Scientist: The target is a DUF2187 domain-containing protein: MPKLKVGDMVEIQDRAGAEQYTTEGQHCLVIETGTVFMNGDGQFLQTLRLQDPCGDEFFILSRQVKLIKNGGMNK

The starting nanobody, numbered sequentially, is: QVQLQESGGGLVMTGGSLRLSCAVSGRTRSVFAAAWFRQAPGKEREFVSGMLVQQEIGYSADSVKDRFTISRDKTKNTVYLQMNSLKPEDTAVYYCAALTRPLDGLLVEPELYDYWGQGTQVTVSS

A model of the two together, with the target as the first chain:
Amino acid sequence: MPKLKVGDMVEIQDRAGAEQYTTEGQHCLVIETGTVFMNGDGQFLQTLRLQDPCGDEFFILSRQVKLIKNGGMNK
Amino acid sequence: QVQLQESGGGLVMTGGSLRLSCAVSGRTRSVFAAAWFRQAPGKEREFVSGMLVQQEIGYSADSVKDRFTISRDKTKNTVYLQMNSLKPEDTAVYYCAALTRPLDGLLVEPELYDYWGQGTQVTVSS
Repeated sequence: MPKLKVGDMVEIQDRAGAEQYTTEGQHCLVIETGTVFMNGDGQFLQTLRLQDPCGDEFFILSRQVKLIKNGGMNK
Repeated sequence: QVQLQESGGGLVMTGGSLRLSCAVSGRTRSVFAAAWFRQAPGKEREFVSGMLVQQEIGYSADSVKDRFTISRDKTKNTVYLQMNSLKPEDTAVYYCAALTRPLDGLLVEPELYDYWGQGTQVTVSS
């Protein structure tokens, strides 16, 4: 799975943990990314801060979304 | 801005249980991860248990994974540490920590977290 970057547009595939903020099918902008290793043995999670069309922000894991448009704002 | 306040510490006998609470206030929507650390006198601060708050995906240190459980209450903006089968070695000041932005790092590293509580003392007597 390609790494997501700031500026990408994504669609929510799985809202688990973010049920108060979004629904499956919603298009959101990636505004911040990070990678957290849970225990140091190679298990890691790419984490995202997303912005919905109303400007509200929430966190989700990259595995819960799919890329729908590259942002083109690399670096 | 996020503020953290621990509670629930105290004196307990070996084999007993305690539940620590971490009340989170301020911009609580910004909290991405929370963790409990502990520090015994003369030792470095040690990771105990942590979670990705929204997804409730948790990880505990091997030394406590069978006995300690991290959880949270969405309605109270509170993170808990349930400590069972307590041992004298668990005696320490327990700190709650929060991460408010996605960063590259290890959940077990104290440097990952940008907000900290003041700590609550847990003492386990023989």

Where does it sit?

Colleague: On target strands spanning E32 to F37 and D56 to L61, plus T47 and nearby loops. CDR1 and CDR2 meet target Y21, F59 and L61, while CDR3 pairs with the backbone of target T35 and F37. Every structure here is modeled, so each binding effect is a prediction.

Scientist: Can I order Q55L/G58P/V108T without worrying about losing binding?

Colleague: Yes, predicted binding improves greatly. In CDR2, Q55 touched only target L61; leucine also reaches G17, F59 and I60, plausibly suiting that hydrophobic patch. P58 still grazes target M38, and CDR3's T108 meets target N39. Credit is shared, and this becomes the parent sequence.

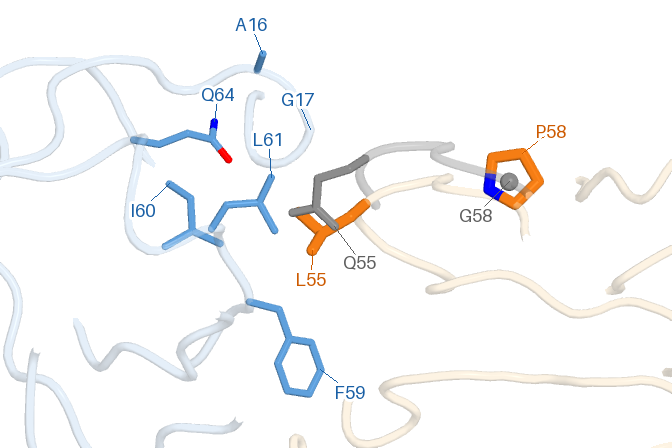
Q55L/G58P near target G17, F59, I60 and L61, with old side chains gray, new ones orange and target residues blue. In every panel, a dashed line is a polar contact in that particular model; the text follows the consensus of the predictions, so the two can differ.

Scientist: Is R29H/V31Y/L55K worth pursuing?

Colleague: No, it is predicted to bind worse. CDR1's R29 lay against target Y21 and hydrogen-bonded to the E57 backbone; histidine only skims Q20 and Y21. Binder Y31 and K55 find no stable partner, and the pose shifts. Lysine's charge probably suits the hydrophobic patch poorly.

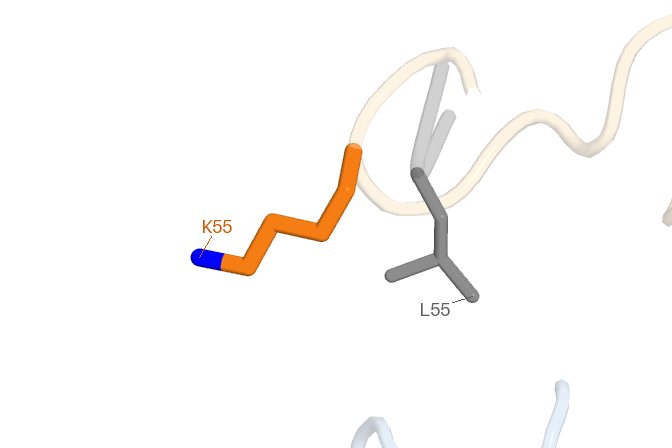
L55K, with the old binder laid onto the new pose.

Scientist: Does L52W/L55I/T100F improve on the parent sequence?

Colleague: No, it's a large predicted step backward. The binder shifts: W52 engages target M38 and N39, while I55 leaves the patch for M38 and D41. F100 loses threonine's backbone hydrogen bond to target R49. The added bulk may force that move.

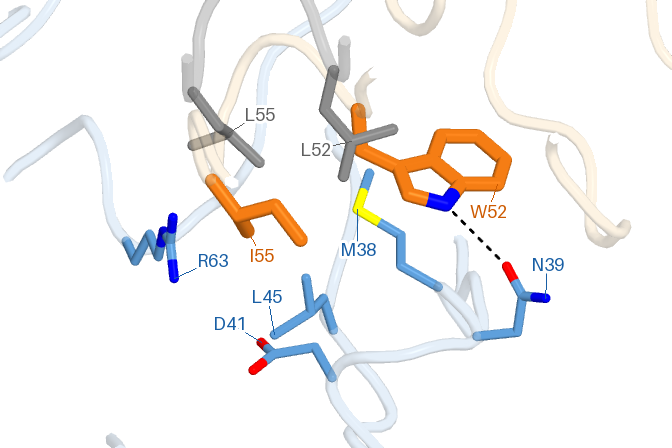
L55I/L52W near target M38, N39 and D41, with the old binder overlaid on the new pose.

Scientist: What does S30E/L106M do to binding?

Colleague: It sharply weakens predicted binding. Methionine keeps leucine's contacts with target F37 and N39, and binder position 30 stays peripheral, so local contacts explain little. Elsewhere, binder F32 loses target V36, and L55 loses target F59.

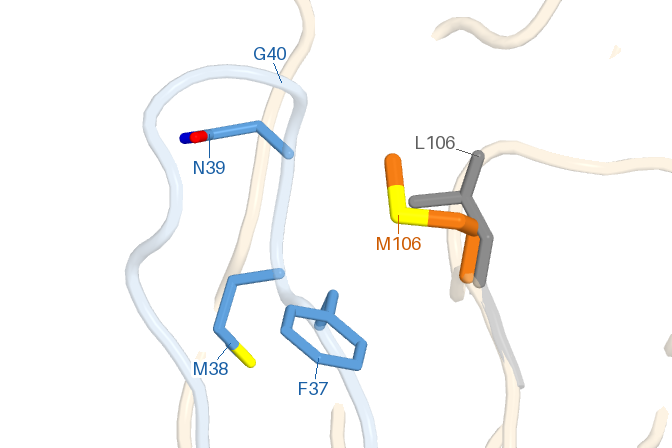
L106M beside target F37 and N39.

Scientist: Does R29Q/L55S make the binder stick better?

Colleague: No, predicted binding is much worse. Glutamine gives up arginine's hold on target Y21 and E57, and the pose shifts. Serine makes no lasting contact, probably being too small and polar to cover the target's F59 patch.

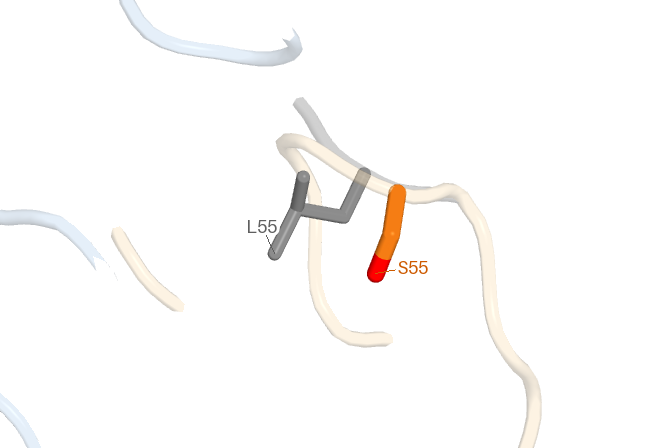
L55S, with the old binder superimposed on the new pose.

Scientist: Can I order Y59H/R101T/G105K without losing binding?

Colleague: No, binding likely drops. Binder H59 adds a hydrogen bond to the target M38 backbone, but T101 loses arginine's salt bridge with target E32. Binder G105 paired with the backbones of target T35 and F37; lysine keeps only T35, perhaps because that pairing needs glycine's flexibility.

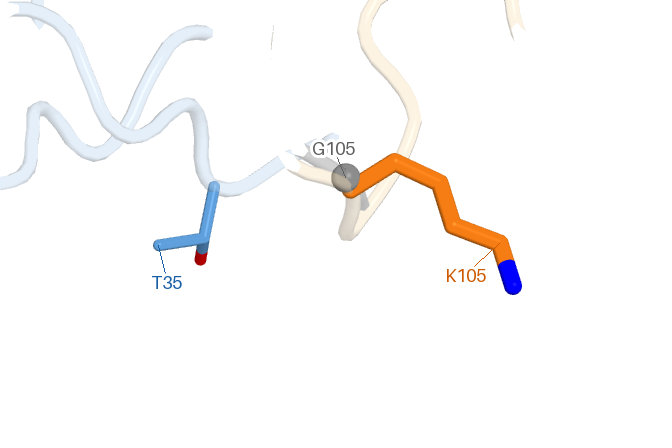
G105K beside target T35.

Scientist: Is S30R/L55P/L107P worth pursuing?

Colleague: No, predicted binding is far worse, and no reliable pose emerges. Proline lacks an amide hydrogen, so it could disrupt binder L107's backbone pairing with target F37. The design also removes L55, leaving the cause uncertain.

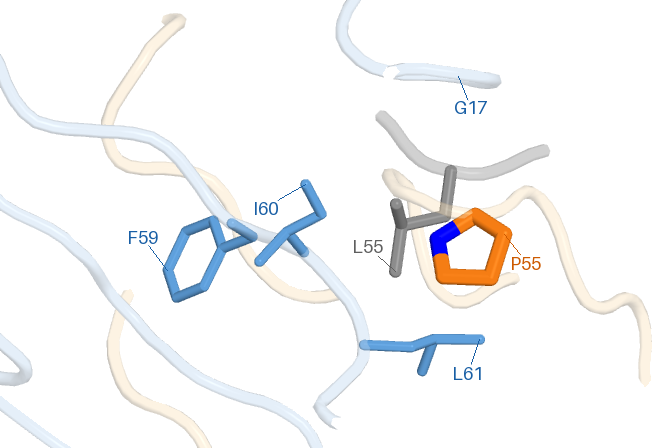
L55P with target G17, F59, I60 and L61.

Scientist: Is E111S/L112D an improvement over the parent sequence?

Colleague: Yes, a predicted improvement. Neither CDR3 position touches the target consistently, before or after, and binder L107 even loses its backbone bond to target F37 and its M38 contact. The contacts don't explain the gain. This becomes the parent sequence.

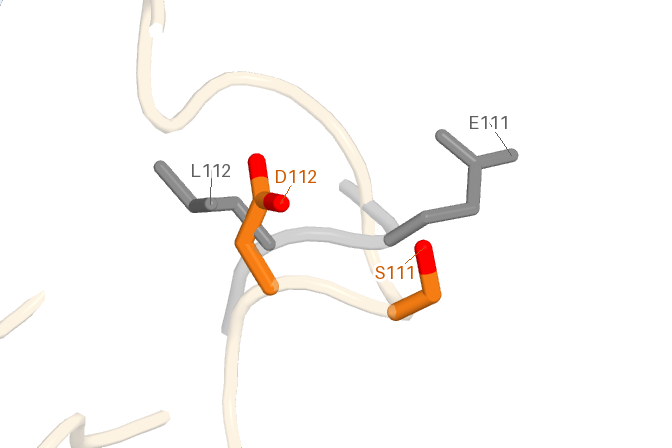
The binder mutations E111S/L112D.

Scientist: What does F32Y/I57T/R101M do to binding?

Colleague: It greatly weakens predicted binding. Binder F32 rested on target V36, T47 and F59; tyrosine hydrogen-bonds to T47 but loses V36. Binder position 57 trades target L61 for M38, and M101 touches target E32 without a salt bridge. The new hydrogen bond apparently cannot compensate.

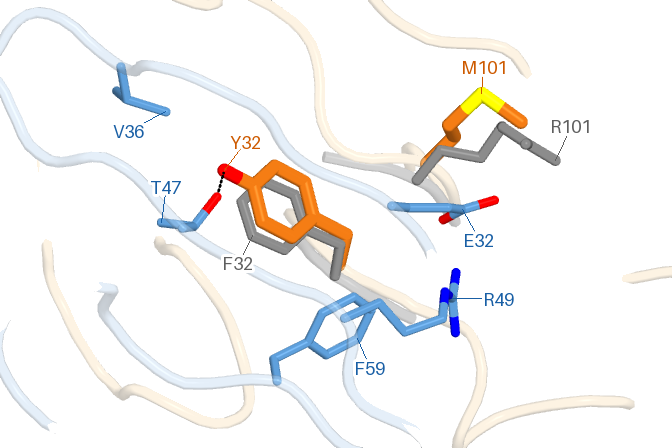
F32Y/R101M among target E32, V36, T47 and F59.

Scientist: Does Q54W/P58W/T100Y make it stick better?

Colleague: No, modeled binding gets worse. Binder Q54 hydrogen-bonded to the backbones of target G17 and F59. Tryptophan instead covers target T47 and F59 to L61, perhaps crowding binder L55, which loses G17 and F59. W58 remains marginal, and Y100 keeps the backbone bond to target R49.

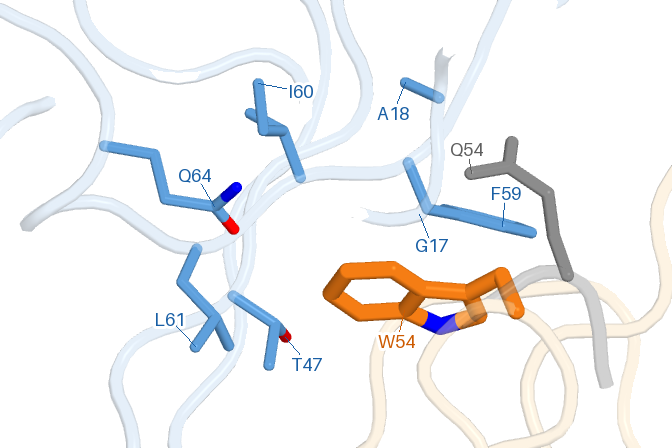
Q54W near target T47, F59, I60 and L61.

Scientist: Can I order F32T/P102H without risking binding?

Colleague: No, expect weaker binding. Threonine retains only target F59 of phenylalanine's three partners. Binder P102 fitted against target E32, T33 and F59, whereas histidine just brushes E32 and R49. Both mutations seem to loosen the central packing.

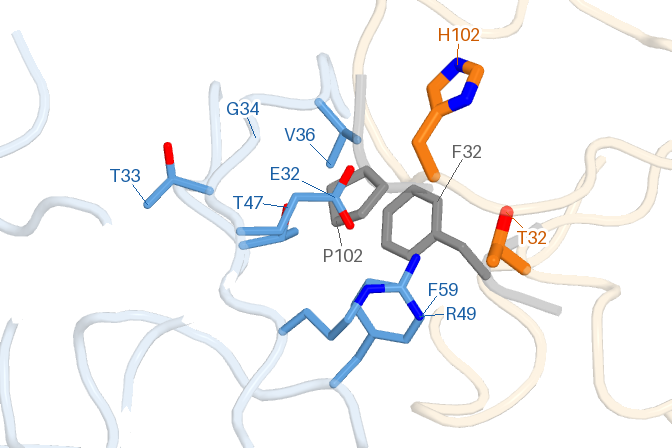
P102H/F32T near target E32, T33, V36 and F59.

Scientist: Is Q54I/R101Y/L106W worth pursuing?

Colleague: No, it's predicted to bind worse. W106 extends from target F37 to M38 and G40, but Y101 forfeits the salt bridge. I54 replaces glutamine's hydrogen bonds with packing on target G17, I60 and L61, while binder L55 loses most of its patch. The two neighbors may compete.

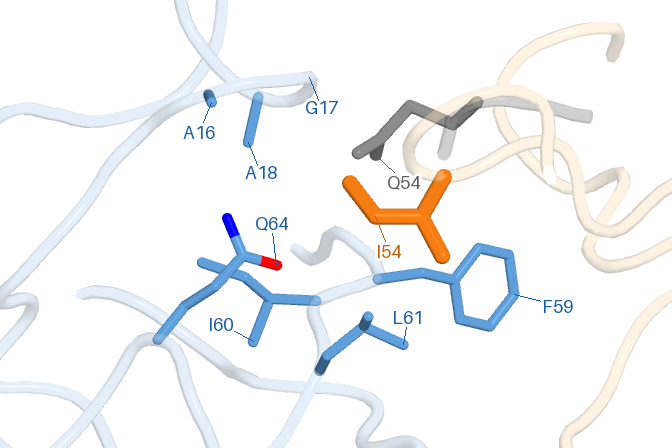
Q54I near target G17, I60 and L61, with the old binder laid onto the new pose.

Scientist: Does F32R/L106V improve on the parent sequence?

Colleague: No, it's a big predicted step backward. Arginine forms a salt bridge with target E32, but loses V36 and T47 and sits near the target's positive R49, which may repel it. Valine still touches target F37.

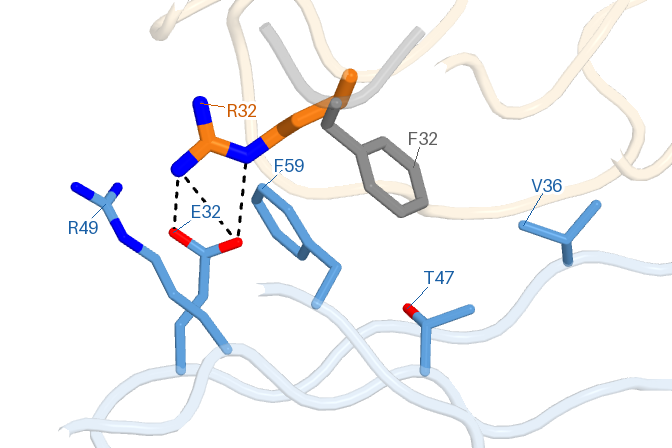
F32R near target E32, R49 and F59.

Scientist: What does R29N/I57V/P58G do?

Colleague: It weakens predicted binding. The shorter N29 hardly reaches target Y21, and V57 loses target L61. Glycine, like proline, only grazes target M38, but may loosen CDR2, since binder L55 slips off target G17 and F59.

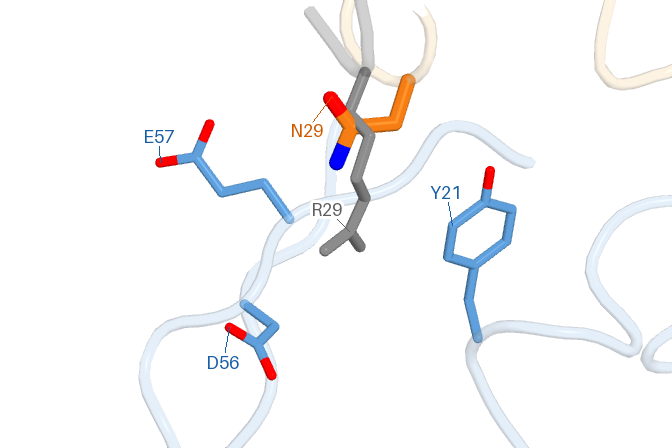
R29N near target Y21, D56 and E57.

Scientist: Does R29D/F32G/Y59N make it stick better?

Colleague: No, computed binding is worse. Binder D29 keeps target Y21, and N59 adds hydrogen bonds to target N39. But G32 has no side chain to fill phenylalanine's place, and aspartate brings negative charge near target D56 and E57. Either could outweigh the new bonds.

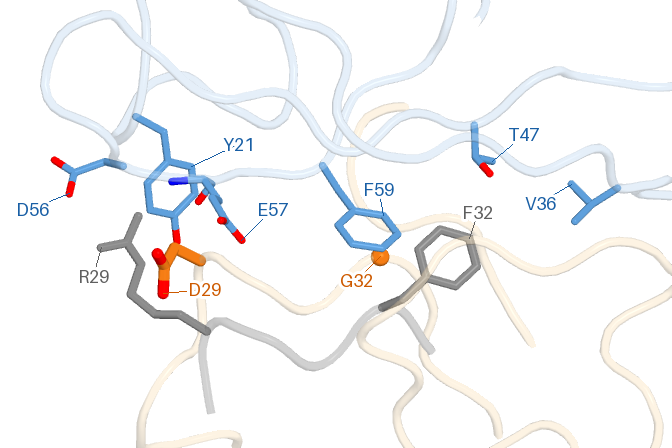
R29D/F32G with target Y21, V36, D56, E57 and F59.

Scientist: Can I order R29M/T100Y/R101Y without losing binding?

Colleague: No, binding likely drops steeply. Binder Y100 loses the bond to target R49, Y101 swaps the salt bridge for packing on target F59, and M29 scarcely meets target Y21. The pose shifts, pulling binder F32 off target T47 and F59. Adjacent tyrosines may be too bulky here.

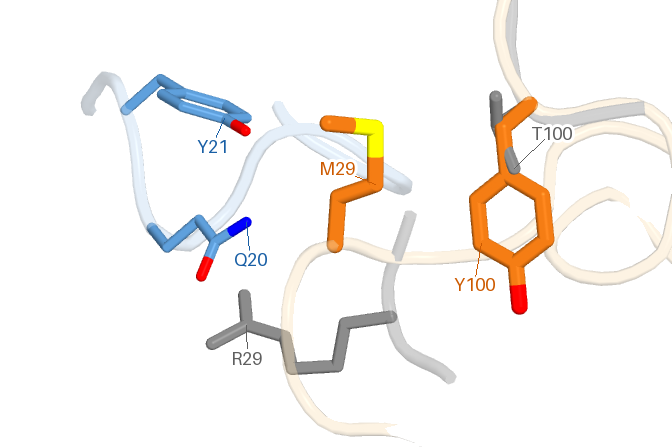
R29M/T100Y with target Q20 and Y21, the old binder overlaid on the new pose.

Scientist: Is R29M/P58I/D104H worth pursuing?

Colleague: No, it's predicted to bind worse. Methionine preserves the contact with target Y21, though without arginine's charge, and I58 stays peripheral. H104 leans on target F37 but loses aspartate's hydrogen bond to the T35 backbone, which may help position CDR3.

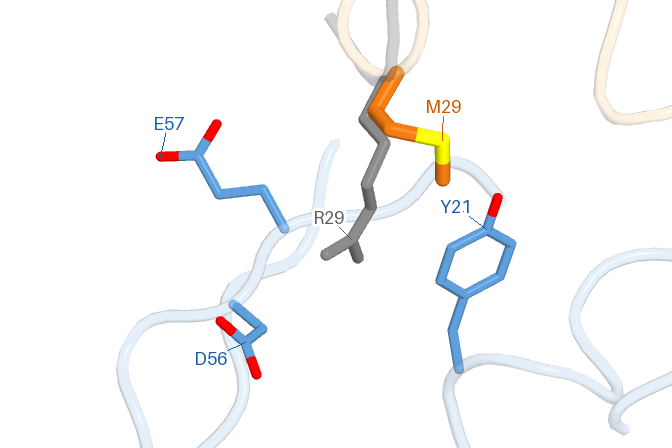
R29M near target Y21, D56 and E57.

Scientist: Which design comes out best?

Colleague: The one combining Q55L/G58P/V108T with E111S/L112D. It is predicted to bind far better than the start, with moderate confidence in its interface. Its sequence is: QVQLQESGGGLVMTGGSLRLSCAVSGRTRSVFAAAWFRQAPGKEREFVSGMLVQLEIPYSADSVKDRFTISRDKTKNTVYLQMNSLKPEDTAVYYCAALTRPLDGLLTEPSDYDYWGQGTQVTVSS

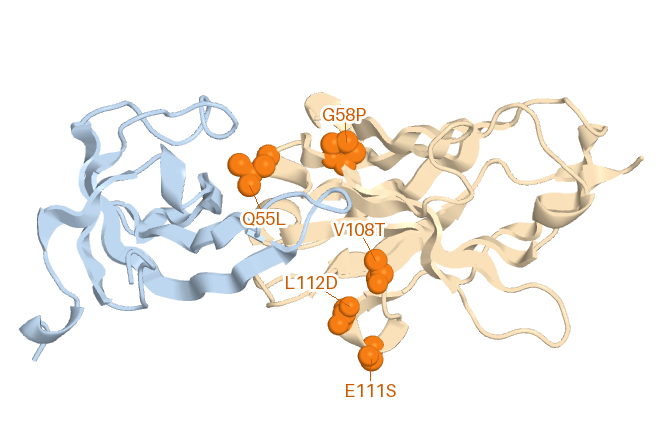
The final complex, with the target pale blue, the binder pale orange and mutated side chains as orange spheres.

Scientist: So what does this target want?

Colleague: The predictions favor hydrophobic packing around target F59: phenylalanine at binder position 32, leucine at 55 and proline at 102, with isoleucine at 57 reaching target L61. Around that core, they favor binder R29 against target Y21, Q54 bonding to the target backbone, and R101 pairing with target E32. Along the target's T35 to F37 strand, they favor binder D104 and G105 for hydrogen bonds, then leucines at 106 and 107.

They disfavor polar or charged replacements at binder 32 and 55, hydrophobic ones at 54, aromatics at 100 and 101, and proline at 107. These mutations all come in groups, so each preference is an inference.